The target is YdfQ, a thioredoxin-like protein from Bacillaceae. Its site combines a helical stretch, neighboring loops and the edge of a strand. The binder is a 119-residue nanobody.

Target sequence: MREFKQLTSIAMVKNFVQSHSLTFLFISRPDCSVCHGLFPQVQALMSHYPEIKPGHINADQVPETAGEFSVFTVPVLLLFVEGKEYLREARIVHLQLLDEKVGRIYKNVAG

Starting nanobody: EVQLVESGGGLVQPGRSLTLSCAASGFTVSYYIMGWYRQAPGKQRELVAAIVKGRTHYADSVKGRFTISRDNAKNSIYLQMNSLRPEDTALYYCARLRWLDAPLDGNVWGQGTQVTVSS

The predicted pose of the binder on its target:
């Protein structure tokens, strides 16, 4: 299971996305049961992609996340390449499809 | 102090248009999900429209008739309501949302502005 960096301010979030070539964000909240069920599965998926730097955002703690990433609801999963958004999955996440999409991007960037 | 102040409600005839305004203070609207809700007598408060950055969301009952917009310079959001129907009659609230499907008690609310559509 990959350990996700806890991003606790909008400044940390922006720096995290800009400081790495591949970053992945899991955006959730504590009262989201779908998020709780999904997170361990995403952690397992990220173990297949060691060059991706994964981070977690508690949207209740970092409310500016909504404006920064144009997020209406949680869960939201984002993949960035060189600080630019390449993938976005929201609400109902199909893990097999997510793995396929991430894998395609990863192969083109990390080789 | 975080505050939302609605204006622009009134009595209008069916088929007419009305623009609601919401001025925000104590925070920057462009950082948050902002929205309009409405509550008719005896009904639950329901989402009408929401905006975050360049993305918008509308209730099915208002799609194509209502438009939400944001003016960052005035720190305000608006609801343009066209082709008004009697069933649009409600108290309209401006809100700052945590997220679209979140419990309503986490929102910041204005006091509401009444819209009445009647002959």
């Amino acid at each position: 299971m990959r350990e996700f960096k806890q991003l606790t301010s909008i400044a940390m979030v922006k720096n995290f996305v800009q400081s790495h070539s591949l970053t992945f964000l899991f955006i959730s909240r504590p009262d989201c049961s779908v998020c709780h069920g999904l997170f361990p599965q995403v952690q397992a998926l990220m173990s297949h992609y060691p060059e991706i730097k994964p981070g977690h955002i508690n949207a209740d703690q970092v409310p500016e996340t909504a404006g920064e990433f144009s997020v209406f609801t949680v869960p939201v999963l984002l993949l960035f390449v060189e600080g630019k958004e390449y993938l976005r999955e929201a609400r109902i996440v199909h893990l097999q499809l997510l793995d396929e999409k991430v894998g395609r991007i990863y192969k083109n960037v990390a080789g | 102090e975080v505050q939302l102040v609605e204006s622009g409600g009134g009595l209008v005839q069916p088929g007419r248009s009305l623009t609601l305004s919401c001025a925000a203070s104590g925070f920057t609207v462009s950082y948050y999900i902002m929205g309009w809700y409405r509550q008719a007598p005896g009904k639950q408060r329901e989402l009408v429209a929401a905006i975050v950055k360049g993305r918008t969301h509308y209730a099915d009952s208002v799609k194509g008739r209502f438009t939400i917009s944001r003016d960052n310079a005035k720190n305000s959001i608006y609801l343009q309501m066209n082709s008004l129907r009697p069933e649009d009659t409600a108290l309209y609230y401006c809100a700052r949302l945590r997220w679209l499907d979140a419990p309503l008690d986490g929102n910041v609310w204005g006091q509401g502005t009444q819209v009445t559509v009647s002959s």

Numbering is sequential along each chain and follows no antibody scheme. Residues belong to the nanobody unless marked as the target's. All structures and effects on binding are computed, not measured.

## Design 1: CDR1

Ser30 changes to Thr and Ile33 to Met. Ser30 grazes target Gly67, while Ile33 rests against target Ala66 and Phe72. The pair is predicted to weaken binding and is dropped. No reliable pose emerges to show which change is responsible.

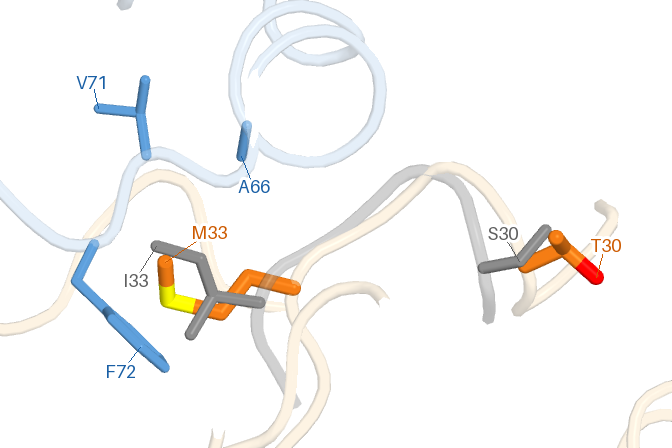
Ser30 to Thr and Ile33 to Met near target Ala66, Val71 and Phe72, with old side chains gray, new ones orange and target residues blue. In every panel, a dashed line is a polar contact in that particular model; the text follows the consensus of the predictions, so the two can differ.

## Design 2: CDR2

Ala50, in faint contact with target Phe72, changes to Leu. In the calculation, this appears to compromise binding, so Ala stays. The pose is uncertain, but there may be little room beside the ring.

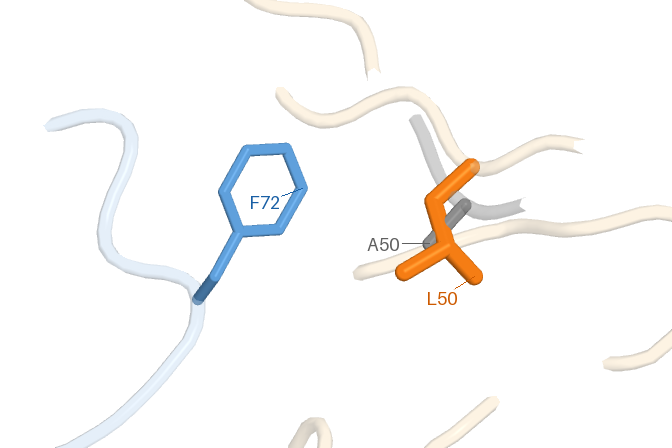
Ala50 to Leu beside target Phe72.

## Design 3: CDR3

Arg98 and Leu100 both change to Ile. Arg98 forms a salt bridge with target Asp60; Leu100 lies against target Phe72, their backbones hydrogen-bonded. Modeling suggests looser binding, and neither change is kept. No dependable pose results, though Ile cannot supply a salt bridge.

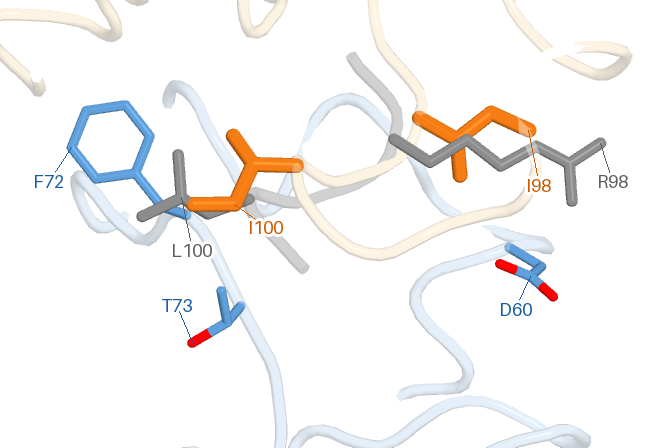
Arg98 to Ile and Leu100 to Ile near target Asp60, Phe72 and Thr73.

## Design 4: CDR2 and CDR3

Arg55 changes to Phe, and Leu100, on target Phe72, to Val. Arg55 contacts target Ser70 and Phe72, hydrogen-bonds to that serine's backbone and sits near the like-charged target Arg88. The predicted hold is looser, and both are dropped. Without a trustworthy pose, the cause stays open.

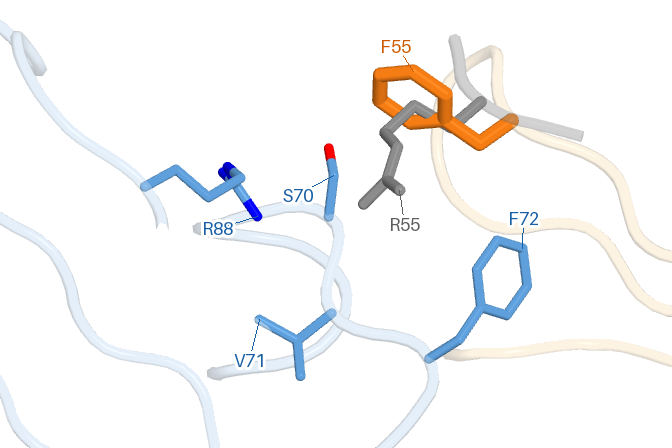
Arg55 to Phe near target Ser70, Phe72 and Arg88.

## Design 5: CDR3

Trp99, lying against target Arg29, Asp60, Thr73 and Val74, changes to Tyr. Predicted binding is about unchanged, so the start remains the best design so far. Tyr packs only against target Arg29, while Arg98 gains a salt bridge with target Asp31. The broad contacts of Trp seem dispensable.

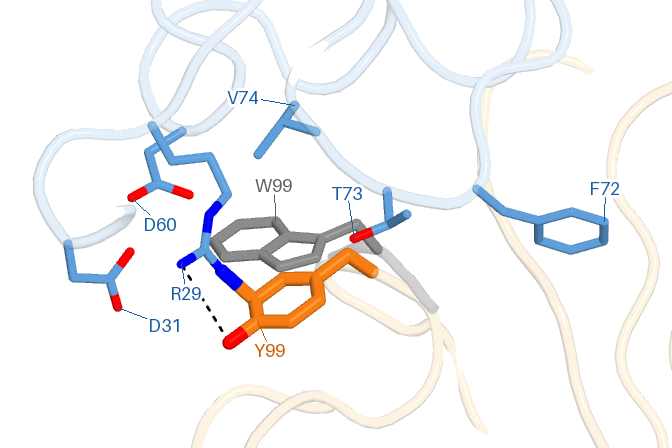
Trp99 to Tyr among target Arg29, Asp31, Asp60, Thr73 and Val74.

## Design 6: CDR2

Lys53 changes to Arg and Arg55 to His. Both originals touch target Ser70, and Arg55 also meets target Phe72. The pair appears to reduce computed binding and is discarded. The pose is too uncertain to say why.

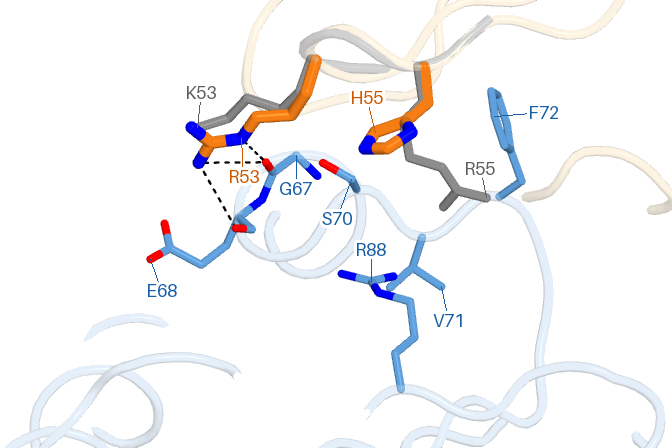
Lys53 to Arg and Arg55 to His near target Glu68, Ser70, Phe72 and Arg88.

## Design 7: CDR3

Asp101, just brushing target Thr73, changes to Phe. The model suggests looser binding, so Asp stays. No clear pose forms; this spot may suit a small charged group better than a hydrophobic ring.

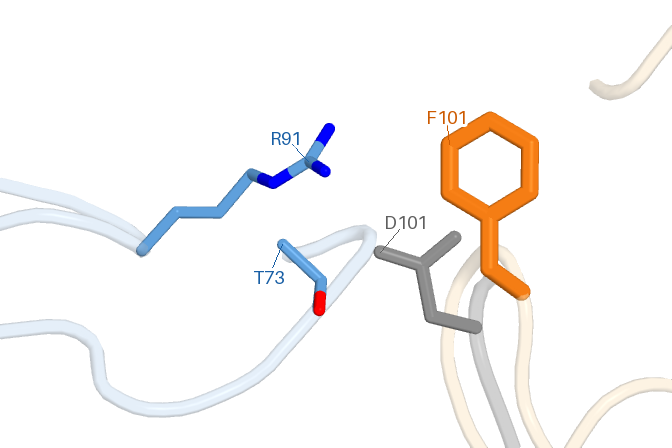
Asp101 to Phe, laid onto the earlier pose, near target Thr73 and Arg91.

## Design 8: CDR3

Trp99, still against target Arg29, Asp60, Thr73 and Val74, changes to Gly. The predicted hold is far firmer, making this the best design so far.

Gly only skims target Arg29 and Phe72, but its neighbors gain. Arg98 now leans on target Arg29 and forms a salt bridge with target Asp31, while Asp101 forms one with target Arg29. Removing the bulky ring and freeing the backbone probably lets CDR3 settle where these charges pair. Tyr, still bulky, gives only part of that network.

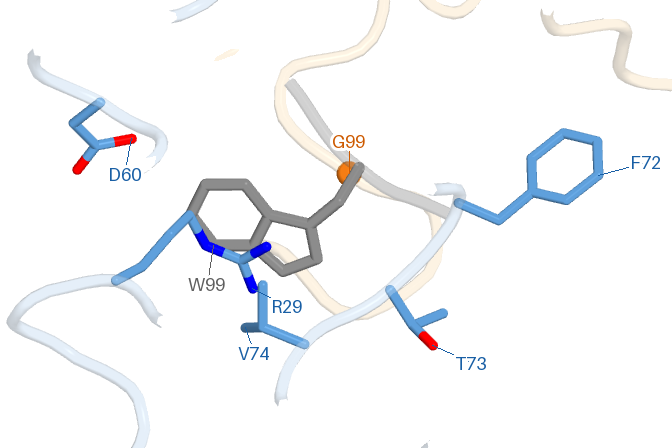
Trp99 to Gly among target Arg29, Asp60, Phe72, Thr73 and Val74.

## Design 9: CDR2 and CDR3

Lys53 changes to Ser and Pro103 to Asp. Lys53 here touches target Ser70 and hydrogen-bonds to the backbone of target Glu68; Pro103 grazes target Asp31. The pair strengthens predicted binding and is carried forward.

Ser53 hydrogen-bonds to target Ser70 and the backbone of target Gly67, while Asp103 brings a like charge near target Asp31. The short hydroxyl side chain may fit well enough to outweigh that repulsion, but neither change is tested alone.

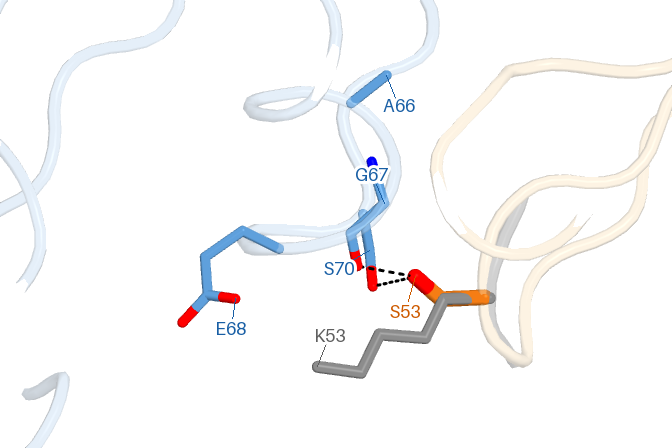
Lys53 to Ser near target Gly67, Glu68 and Ser70.

## Design 10: CDR2 and CDR3

Gly54 changes to Asp and Leu97 to Ile; neither original has a steady target contact. In the calculation, the pair appears to boost binding, and both are kept. Asp54 just reaches target Ser70, Ile97 makes no lasting contact, and Ser53 loses its bond to target Gly67. These contacts do not explain the gain.

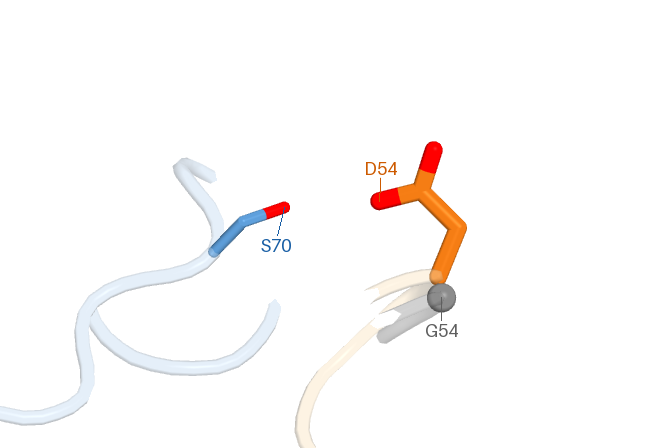
Gly54 to Asp beside target Ser70.

## Design 11: CDR2 and CDR3

Val52 changes to Ile and Arg98 to Tyr. Val52 nestles against target Ala66, Ser70 and Phe72; Arg98 bridges target Asp31 and Asp60. Modeling suggests much looser binding, and the pair is rejected. No reliable pose emerges, but losing the positive charge plausibly contributes.

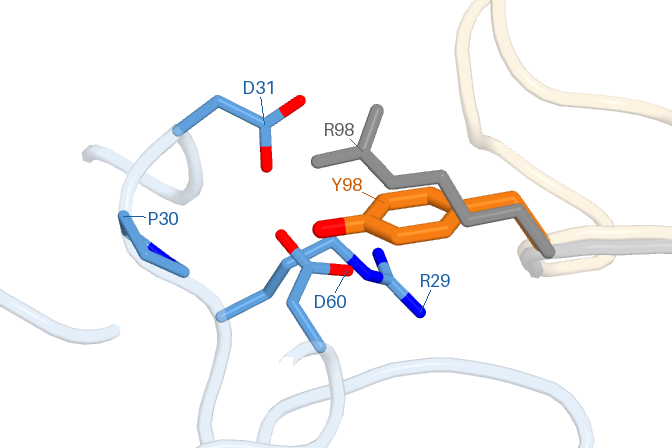
Arg98 to Tyr, laid onto the earlier pose, near target Arg29, Asp31 and Asp60.

## Design 12: CDR3

Arg98, paired with those target aspartates, changes to Gly, and Leu100, on target Phe72, to Ile. Against the best design so far, the predicted hold is far looser, so neither stays. The pose is unresolved; Gly cannot form salt bridges, and Ile's branching might disturb the backbone hydrogen bond.

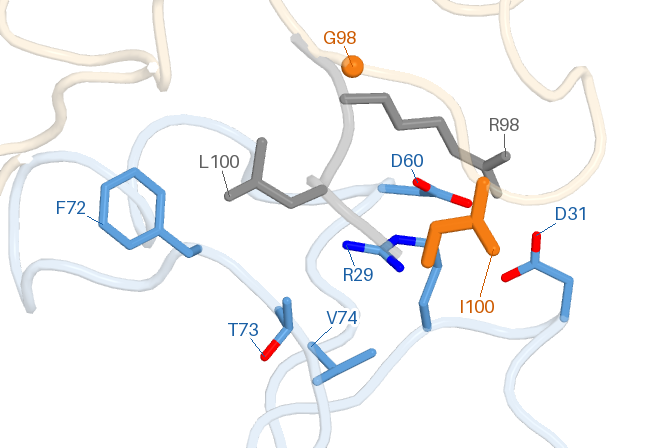
Arg98 to Gly and Leu100 to Ile, laid onto the earlier pose, near target Asp31, Asp60 and Phe72.

## Design 13: CDR1 and CDR3

Tyr31 changes to Gly and the salt-bridging Arg98 to Lys. Tyr31 rests on target Glu64 and shares a backbone hydrogen bond with target Gly67. The pair greatly weakens predicted binding and is dropped.

Gly31 keeps the backbone bond but loses the packing, and Lys98 still bridges target Asp31 and Asp60. The cost may lie in the missing ring, in Lys's more limited hydrogen bonding, or both.

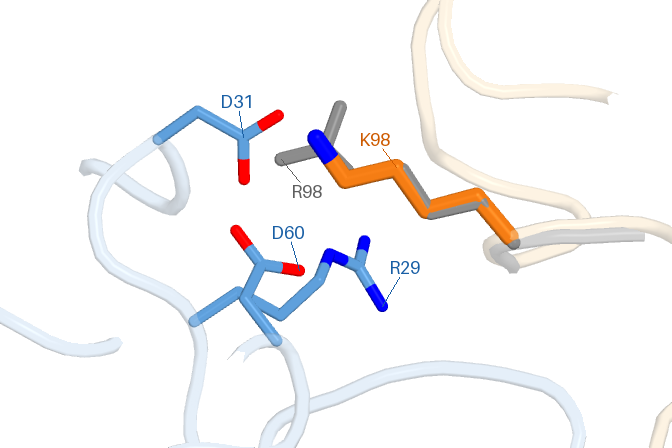
Arg98 to Lys near target Arg29, Asp31 and Asp60.

## Design 14: CDR1 and CDR2

Tyr31, on target Glu64 and Gly67, changes to Ile, and Val52, on target Ala66, Ser70 and Phe72, to Trp. Computed binding appears badly compromised, and neither is kept. There is no credible pose, though Trp may overfill the space Val occupies.

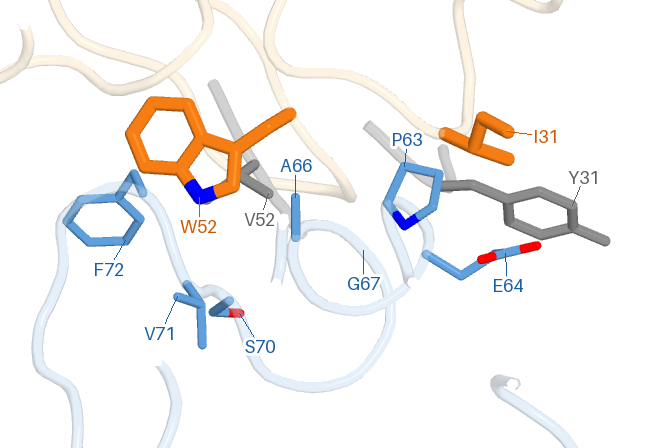
Tyr31 to Ile and Val52 to Trp near target Glu64, Ala66, Ser70 and Phe72.

## Design 15: CDR1

Ser30, grazing target Gly67, changes to Arg. The modeled complex suggests essentially unchanged binding, so Ser stays. Arg makes the same faint contact, probably because this position lies at the rim.

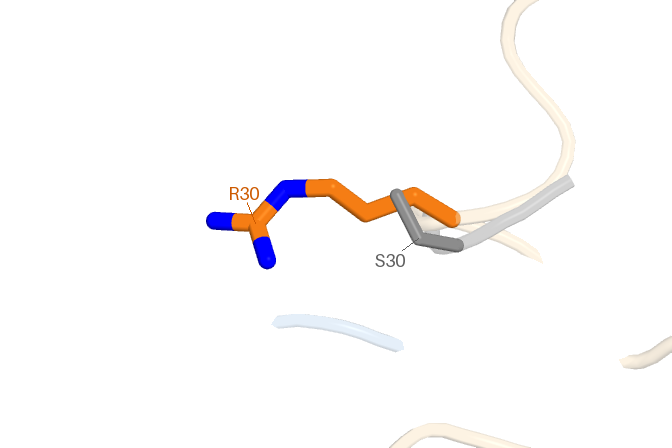
Ser30 to Arg, with no target residue close enough to draw.

## Design 16: CDR2

Ala50, now against target Phe72, changes to Glu, and Ser53, hydrogen-bonded to target Ser70, to His. The predicted hold is far looser, and both are discarded. The pose is uncertain; crowding at either position or burying a charge beside the ring could be responsible.

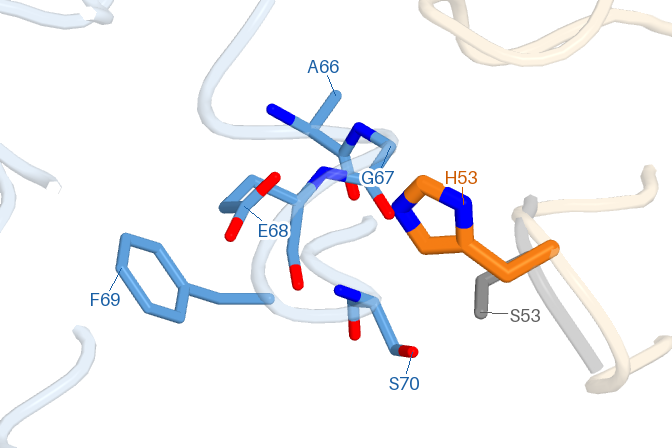
Ser53 to His, laid onto the earlier pose, near target Gly67, Glu68 and Ser70.

## Design 17: CDR2 and CDR3

Val52 changes to Leu and Leu100 to Met; both originals contact target Phe72. The pair sharply weakens predicted binding and is dropped.

The new residues keep the old contacts, but Ile33 loses target Ala66, Ala50 loses target Phe72, and Ser53 loses its hydrogen bond to target Ser70. Longer side chains may prop the surfaces apart.

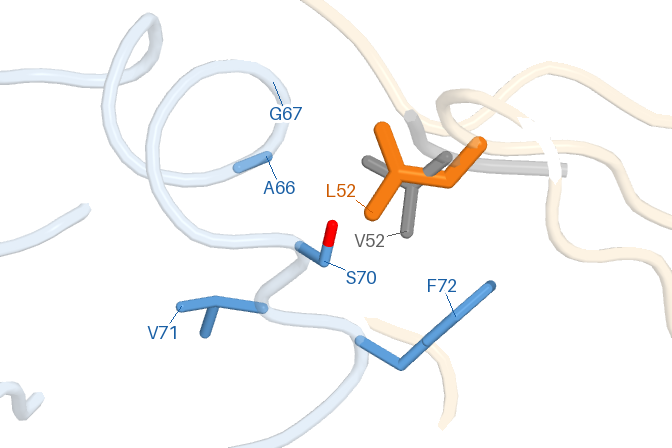
Val52 to Leu near target Ala66, Ser70 and Phe72.

## Design 18: CDR2

Ile51 changes to Thr and Thr56 to Ser; both originals only brush target Phe72. In the calculation, the pair appears neutral and is not adopted. Both contacts stay faint, suggesting peripheral roles, although Ala50 no longer packs against that ring.

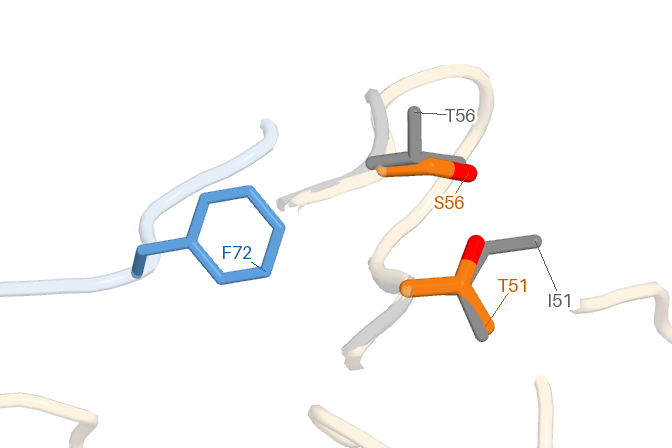
Ile51 to Thr and Thr56 to Ser near target Phe72.

## What the predictions favor

Design 10 is the overall best, with predicted binding far better than the start's. It carries Lys53 to Ser, Gly54 to Asp, Leu97 to Ile, Trp99 to Gly and Pro103 to Asp.

Final sequence: EVQLVESGGGLVQPGRSLTLSCAASGFTVSYYIMGWYRQAPGKQRELVAAIVSDRTHYADSVKGRFTISRDNAKNSIYLQMNSLRPEDTALYYCARIRGLDADLDGNVWGQGTQVTVSS

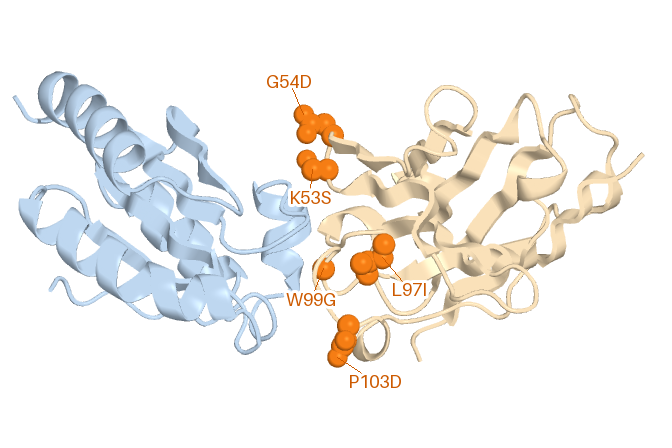
The final complex, with the target pale blue, the nanobody pale orange and side chains that differ from the start as orange spheres.

The predictions favor a close fit around target Phe72, built from hydrophobic Ile33, Ala50, Val52 and Leu100 and flanked by Arg55 and His57. Aromatic Tyr31 and Tyr32 cover target Glu64 and Pro63, and small, polar Ser53 bonds to target Ser70. Backbone hydrogen bonds anchor positions 31 and 100.

In CDR3 they favor paired charges: Arg98 with target Asp31 and Asp60, and Asp101 with target Arg29, apparently given room by Gly99. Positions 30, 51 and 56 tolerate the changes tried. The models argue against rings at 99 or 101 and, largely from paired changes, against enlarging 50, 52 or 53 or replacing Tyr31, Arg55, Arg98 or Leu100.